Engineer: The target is the ATP synthase epsilon chain from Candidatus Pelagibacterales. The site mixes hydrophobic side chains with glutamates, so a binder has to cover greasy surface while accommodating charge. I'm starting from a nanobody.

Target: MEENFNIEIISPEKVIFSNKTKIVKIPSYEGDMSLLKDHISIIAFLRPGIVKVSDEEGSFQEFFVQDGIAEFFNNTLILLSSSIESKKDLSKEFLENLSQVTKDKLQEENITDEERYTLNHKLDAIKEINI

Starting binder: QVQLVESGGGLVQVGGSLRLSCVVSGSVSNIKLYGWYRQAPGKRREMVADILSLGATLYAGSVKGRFTISRDNAKKTSYLQMNNVKPEDTGVYYCRLLYNGLYWGQGTQVTVSS

Analyst: All structures and outcomes here are predicted, and real binding may differ. Numbering is sequential along each chain, not by an antibody scheme. Initially, the binder's CDR2 lies against target Ile43, Ile69, Glu71 and Phe73, CDR1 reaches Glu8, Ile78 and Leu80, and CDR3 meets the stretch from Ile10 to Val15. Each candidate is compared with the template, the best design so far.

Engineer: Would ordering Ser53Tyr/Arg96Pro give me a better binder?

Analyst: No, it is predicted to be far worse, with no reliable bound arrangement. In the template, Ser53 touches target Phe73, and Arg96 hydrogen-bonds to the backbone of target Ser11 and Pro12. Proline cannot donate those bonds and tyrosine adds bulk, so either could be responsible.

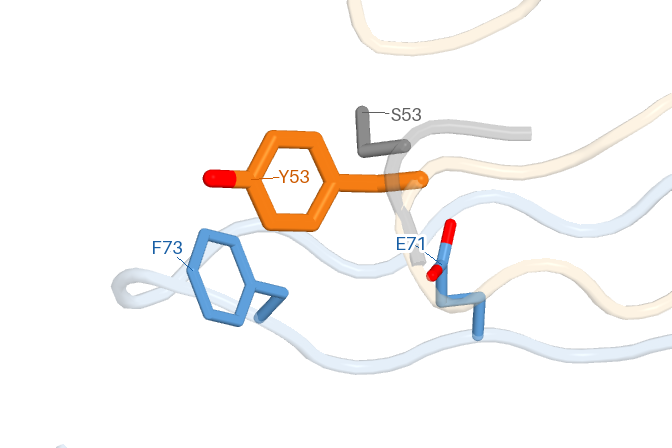
Ser53Tyr near target Glu71 and Phe73, with the old side chain gray, the new one orange and target residues blue. Only one of the repeated predictions is pictured each time, with dashes for its possible hydrogen bonds; the text follows the consensus of the predictions, so the two can differ.

Engineer: Which binds more tightly, Ala56Trp/Leu98Phe or the template?

Analyst: The candidate is predicted to, and it becomes the template. In CDR3, Leu98 touches only target Ile10, whereas phenylalanine also reaches Glu8 and Val15. Trp56 keeps alanine's contact with target Ile43. Broader packing plausibly outweighs the lost salt bridge between binder Lys32 and target Glu8, though neither substitution is isolated.

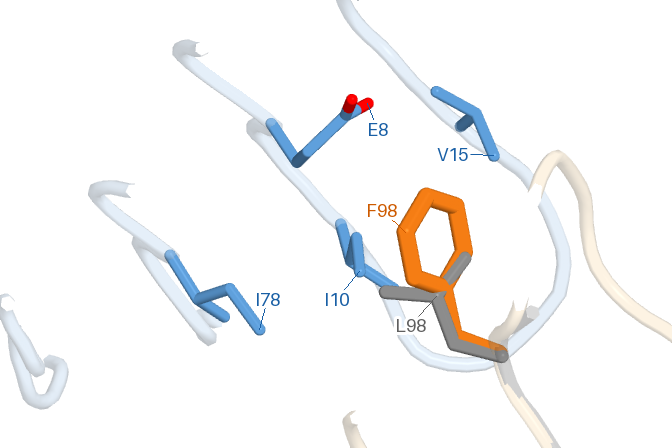
Leu98Phe beside target Glu8, Ile10, Val15 and Ile78.

Engineer: With Leu33Ile/Leu58Val, would the binder hold on more firmly?

Analyst: Yes, a firmer hold is expected, and both carry forward. Position 33 in CDR1 switches from target Leu80 to Ile78, while the smaller Val58 in CDR2 still touches target Ile69. Beta-branched side chains may fit these strands better, but their separate effects are unknown.

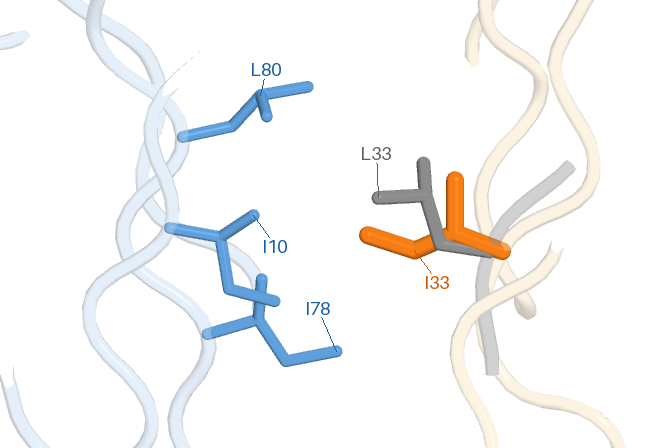
Leu33Ile beside target Ile10, Ile78 and Leu80.

Engineer: Would Trp56Ser/Phe98Leu improve on what I have now?

Analyst: No, it is modelled as worse. Trp56 now spans target Ile43, Phe45 and Ile69, while serine keeps only Ile43. Leu98 retains target Ile10 but gives up Glu8, Val15 and Ile78. The binder's Lys32 salt bridge returns, apparently without compensating for the two rings.

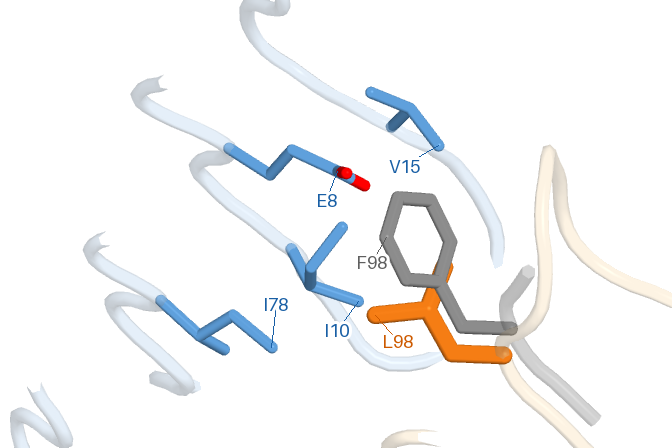
Phe98Leu beside target Glu8, Ile10, Val15 and Ile78.

Engineer: Compare Leu52Ser/Val58Ala with the template. Which is tighter?

Analyst: The template, by a large predicted margin. Its Leu52 rests against target Glu71 and its Val58 against Ile69. Shrinking both may undermine CDR2, although the candidate's placement is too uncertain to show new contacts.

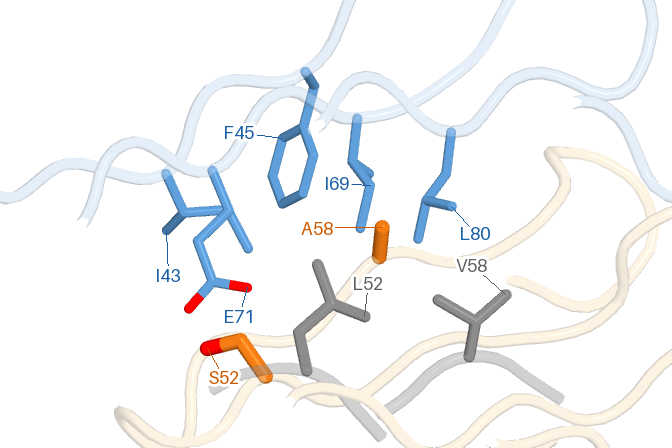
Leu52Ser/Val58Ala near target Ile43, Phe45, Ile69, Glu71 and Leu80.

Engineer: Would Ile33Lys/Ser53Arg give a firmer grip?

Analyst: No, the computed grip is far weaker. Arg53 adds a salt bridge to target Glu71 and hydrogen bonds to the backbone of Phe73 and Thr76. Lys33, however, leaves target Ile78 for Ile10 and Leu80. Putting a charge among those hydrophobic residues may cost more than the new bonds return.

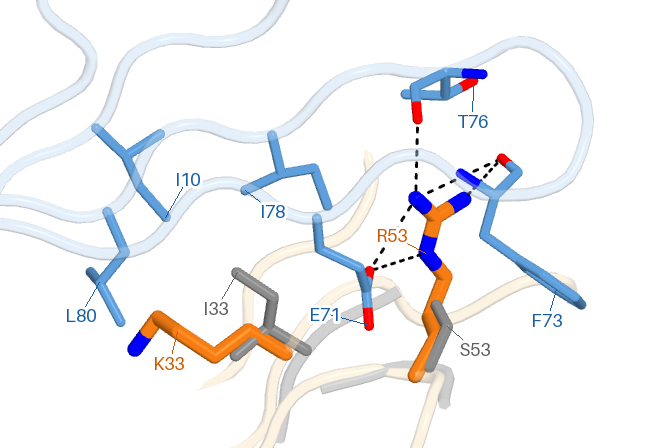
Ile33Lys/Ser53Arg near target Ile10, Glu71, Phe73, Thr76, Ile78 and Leu80.

Engineer: Would ordering Leu52Thr/Ser53Lys get me a better binder?

Analyst: No, a much worse one is predicted. In the template these CDR2 positions meet target Glu71 and Phe73, but the candidate finds no dependable placement. Lysine could in principle pair with the glutamate, yet its length, or the loss of leucine's packing, may disturb the loop.

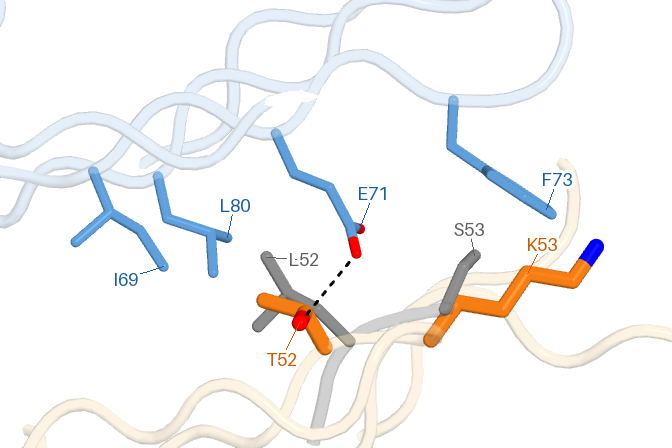
Leu52Thr/Ser53Lys near target Ile69, Glu71, Phe73 and Leu80.

Engineer: Between Leu52Asp/Phe98Asn and the template, which binds more tightly?

Analyst: The template is predicted to, by far, and the candidate's contacts are unresolved. Aspartate may repel target Glu71 where leucine lies against it, while asparagine removes the ring covering target Ile10, Val15 and Ile78.

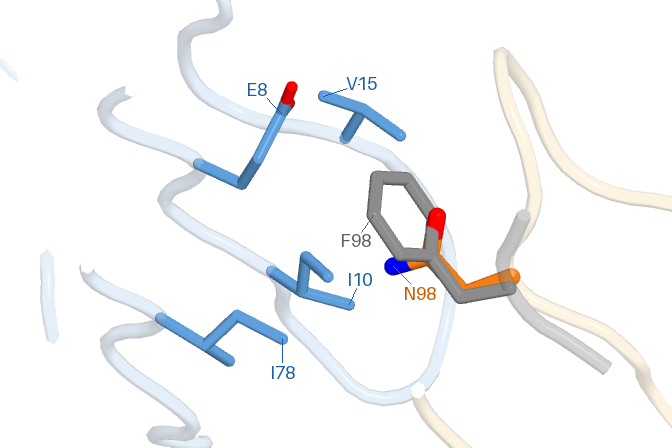
Phe98Asn laid onto the template's pose, near target Glu8, Ile10, Val15 and Ile78.

Engineer: With Ser53Asn/Gly101Lys, would it hold the target more firmly?

Analyst: Yes, more firmly in the prediction, making this the new template. Asn53 keeps serine's backbone hydrogen bond to target Glu71 and its contact with Phe73, and its side chain also bonds to and lies against Glu71. An amide suits that carboxylate. Position 101 in CDR3 has no persistent target contact before or after, though lysine could contribute indirectly.

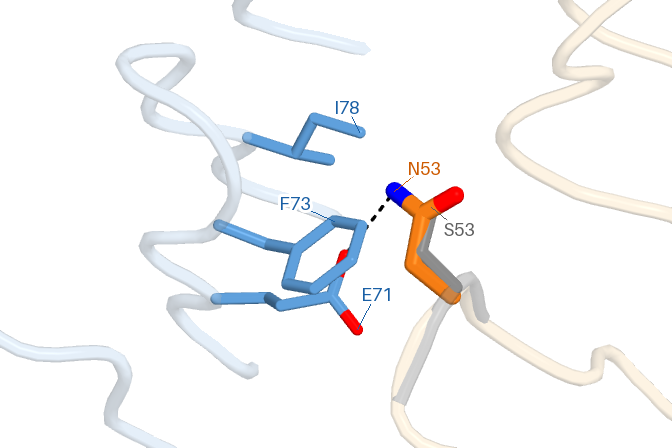
Ser53Asn beside target Glu71, Phe73 and Ile78.

Engineer: Would Ile33Leu/Leu54Ser be a better binder to order?

Analyst: No, it is expected to be far worse. Leu54 in CDR2 touches target Ser41, Ile43, Glu71 and Phe73. Serine adds a hydrogen bond to Glu71 but packs only against Phe73, perhaps leaving that patch underfilled. Leu33 also trades target Ile78 for Ile10 and Leu80.

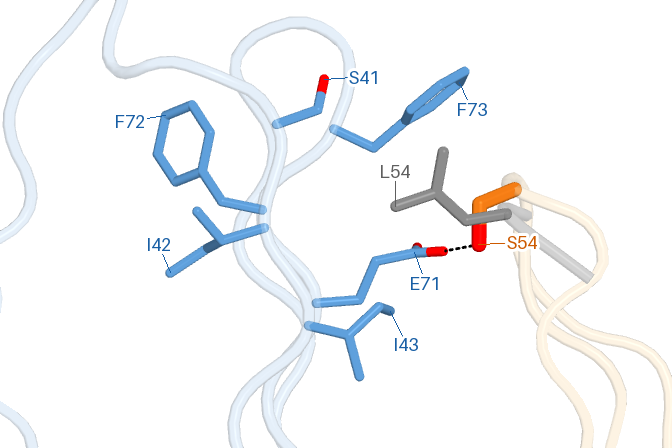
Leu54Ser near target Ser41, Ile43, Glu71 and Phe73.

Engineer: Which is tighter, Ile33Phe/Leu102Tyr or the template?

Analyst: The prediction strongly favors the template. Phe33 meets target Ile10 instead of Ile78. In CDR3, Tyr102 keeps target Lys14, exchanges Val15 for Ile10 and bonds to the Ser11 backbone. Binder framework residues Tyr37 and Arg45 lose contacts with target Pro12 and Glu13, suggesting that the larger rings shift the fit.

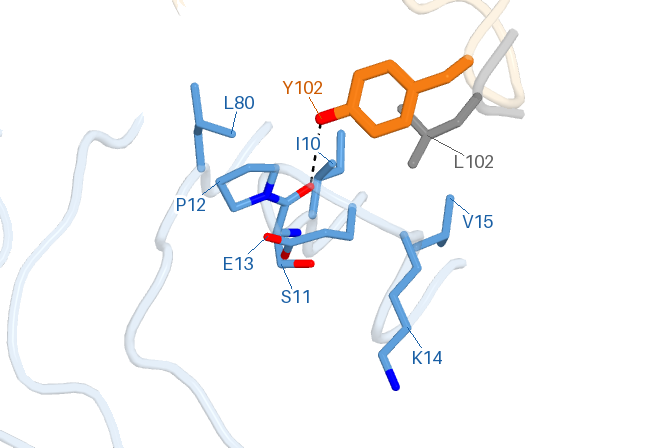
Leu102Tyr beside target Ile10 through Val15 and Leu80.

Engineer: Would Asn30Phe/Leu54Arg strengthen the hold?

Analyst: No, the modelled hold is far weaker. Position 30 in CDR1 makes no lasting target contact either way. Of leucine's packing partners, Arg54 keeps only target Phe73, and binder Asn53 loses its backbone bond to Glu71. A long, charged side chain seems poorly suited here.

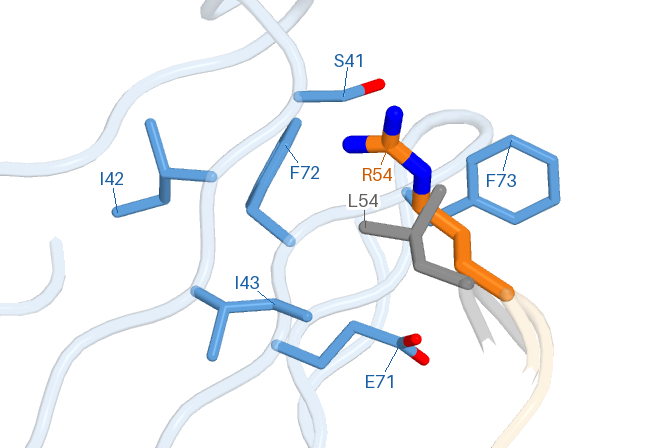
Leu54Arg near target Ser41, Ile43, Glu71 and Phe73.

Engineer: Would I get a better binder from Ile33Leu/Asn53Leu?

Analyst: No, predicted binding is much worse. Leu53 touches target Phe73 but loses both hydrogen bonds to Glu71, and neighboring Leu54 leaves target Ser41 and Ile43. Those bonds may help seat CDR2, although Leu33 again moves off target Ile78, which confounds the comparison.

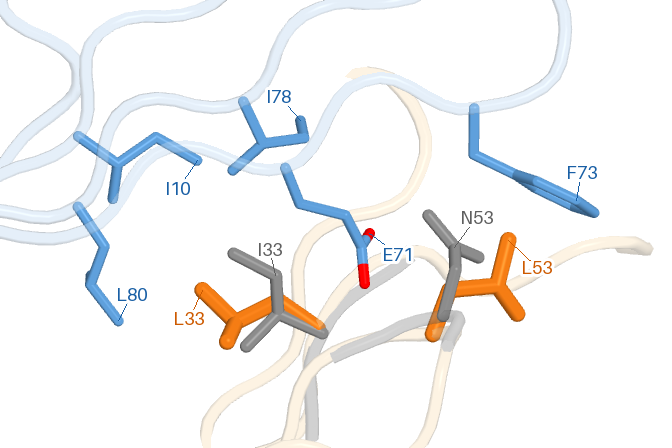
Ile33Leu/Asn53Leu near target Ile10, Glu71, Phe73, Ile78 and Leu80.

Engineer: Set Arg96Asn/Leu102Phe against the template. Which binds more tightly?

Analyst: The template does, as modelled. Phe102 adds target Ile10 and Glu13 to leucine's contacts with Lys14 and Val15. The shorter Asn96 loses arginine's bonds to the backbone of target Ser11 and Pro12, which plausibly outweighs the extra packing.

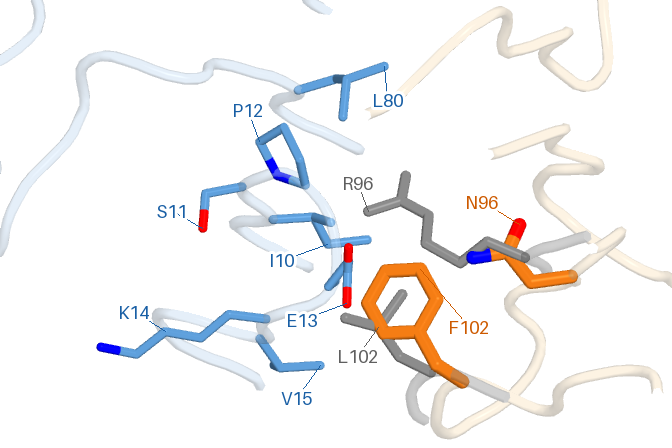
Arg96Asn/Leu102Phe beside target Ile10 through Val15 and Leu80.

Engineer: With Leu52Ile/Leu102Thr, would the grip be firmer?

Analyst: No, it is predicted to be far looser, without a trustworthy bound structure. The template's Leu52 contacts target Glu71, and its Leu102 contacts Lys14 and Val15. Altered branching or reduced hydrophobic reach could matter, but there are no new contacts to decide between them.

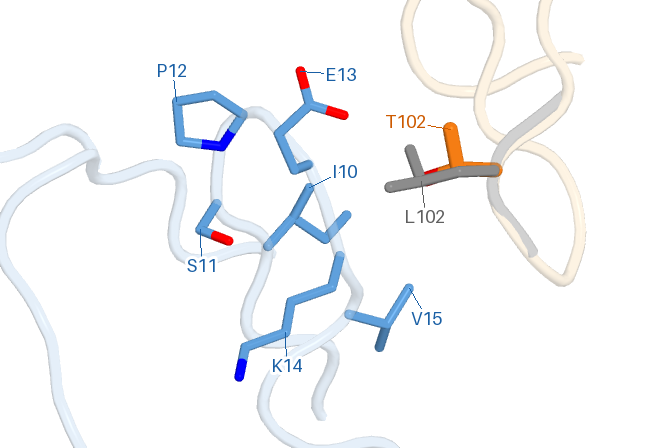
Leu102Thr laid onto the template's pose, beside target Ile10 through Val15.

Engineer: Would ordering Leu54Phe/Leu102Phe improve my binder?

Analyst: No, it is computed to be far worse and cannot be placed reliably. Phe102 is compatible with a bound structure when paired with Asn96, so I suspect crowding where Leu54 meets target Ile43 and Phe73. That remains an inference.

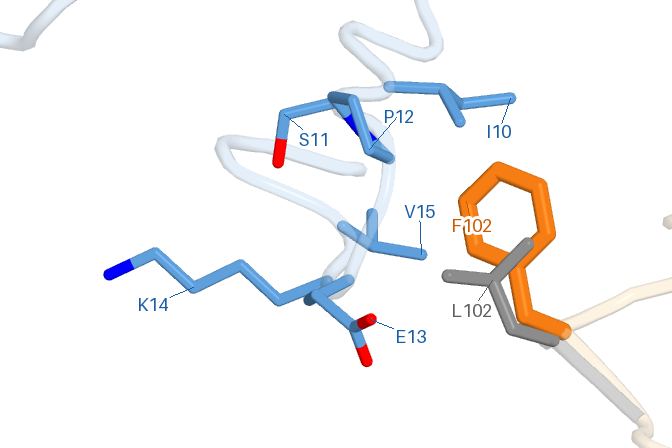
Leu102Phe laid onto the template's pose, beside target Ile10 through Val15.

Engineer: Which binds more tightly, Leu54Arg/Phe98Leu or the template?

Analyst: The template, by a wide predicted margin. The candidate has no clear binding arrangement. It probably weakens two patches together, those of Leu54 around target Ile43 and Phe98 around target Ile10.

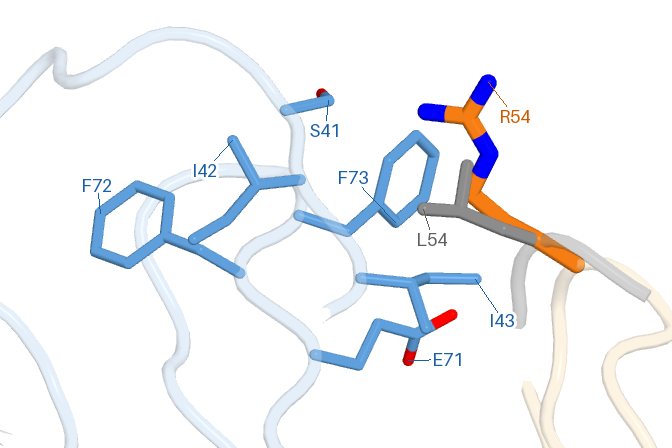
Leu54Arg beside target Ser41 through Ile43 and Glu71 through Phe73.

Engineer: Which design is best overall?

Analyst: The one carrying Leu33Ile/Ser53Asn/Ala56Trp/Leu58Val/Leu98Phe/Gly101Lys. It is predicted to bind far better than the start, with a confidently modelled interface.

Final binder: QVQLVESGGGLVQVGGSLRLSCVVSGSVSNIKIYGWYRQAPGKRREMVADILNLGWTVYAGSVKGRFTISRDNAKKTSYLQMNNVKPEDTGVYYCRLFYNKLYWGQGTQVTVSS

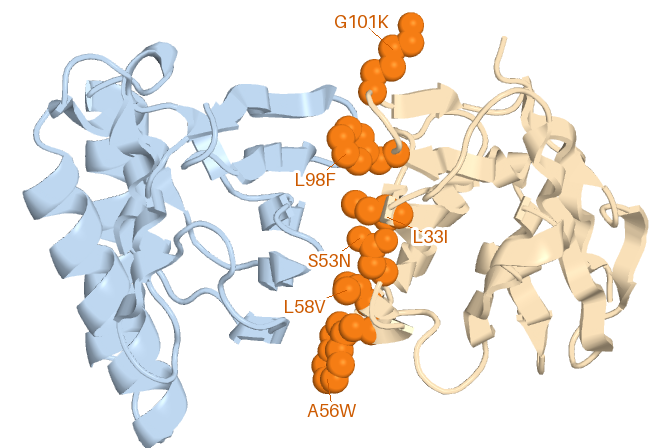
The final complex, with the target pale blue, the binder pale orange and side chains that differ from the start as orange spheres.

Engineer: So what does this target want from a binder?

Analyst: The predictions favor well-fitted hydrophobic packing: aromatic rings at binder 56 and 98, over target Ile43 and Phe45 and over Ile10 and Val15 respectively, and Ile33 against target Ile78, accompanied by Val58. They favor keeping leucine at binder 52, 54 and 102. The preferred polar partners are binder Asn53 for target Glu71 and binder Arg96 for the backbone of target Ser11 and Pro12.

They disfavor candidates that put charge or rings at binder 33 or 54, replace those three leucines, or shrink the aromatic pair. An added salt bridge or hydrogen bond is no guarantee of better predicted binding when packing changes too. Because every substitution comes paired with another, these preferences are best supported as combinations.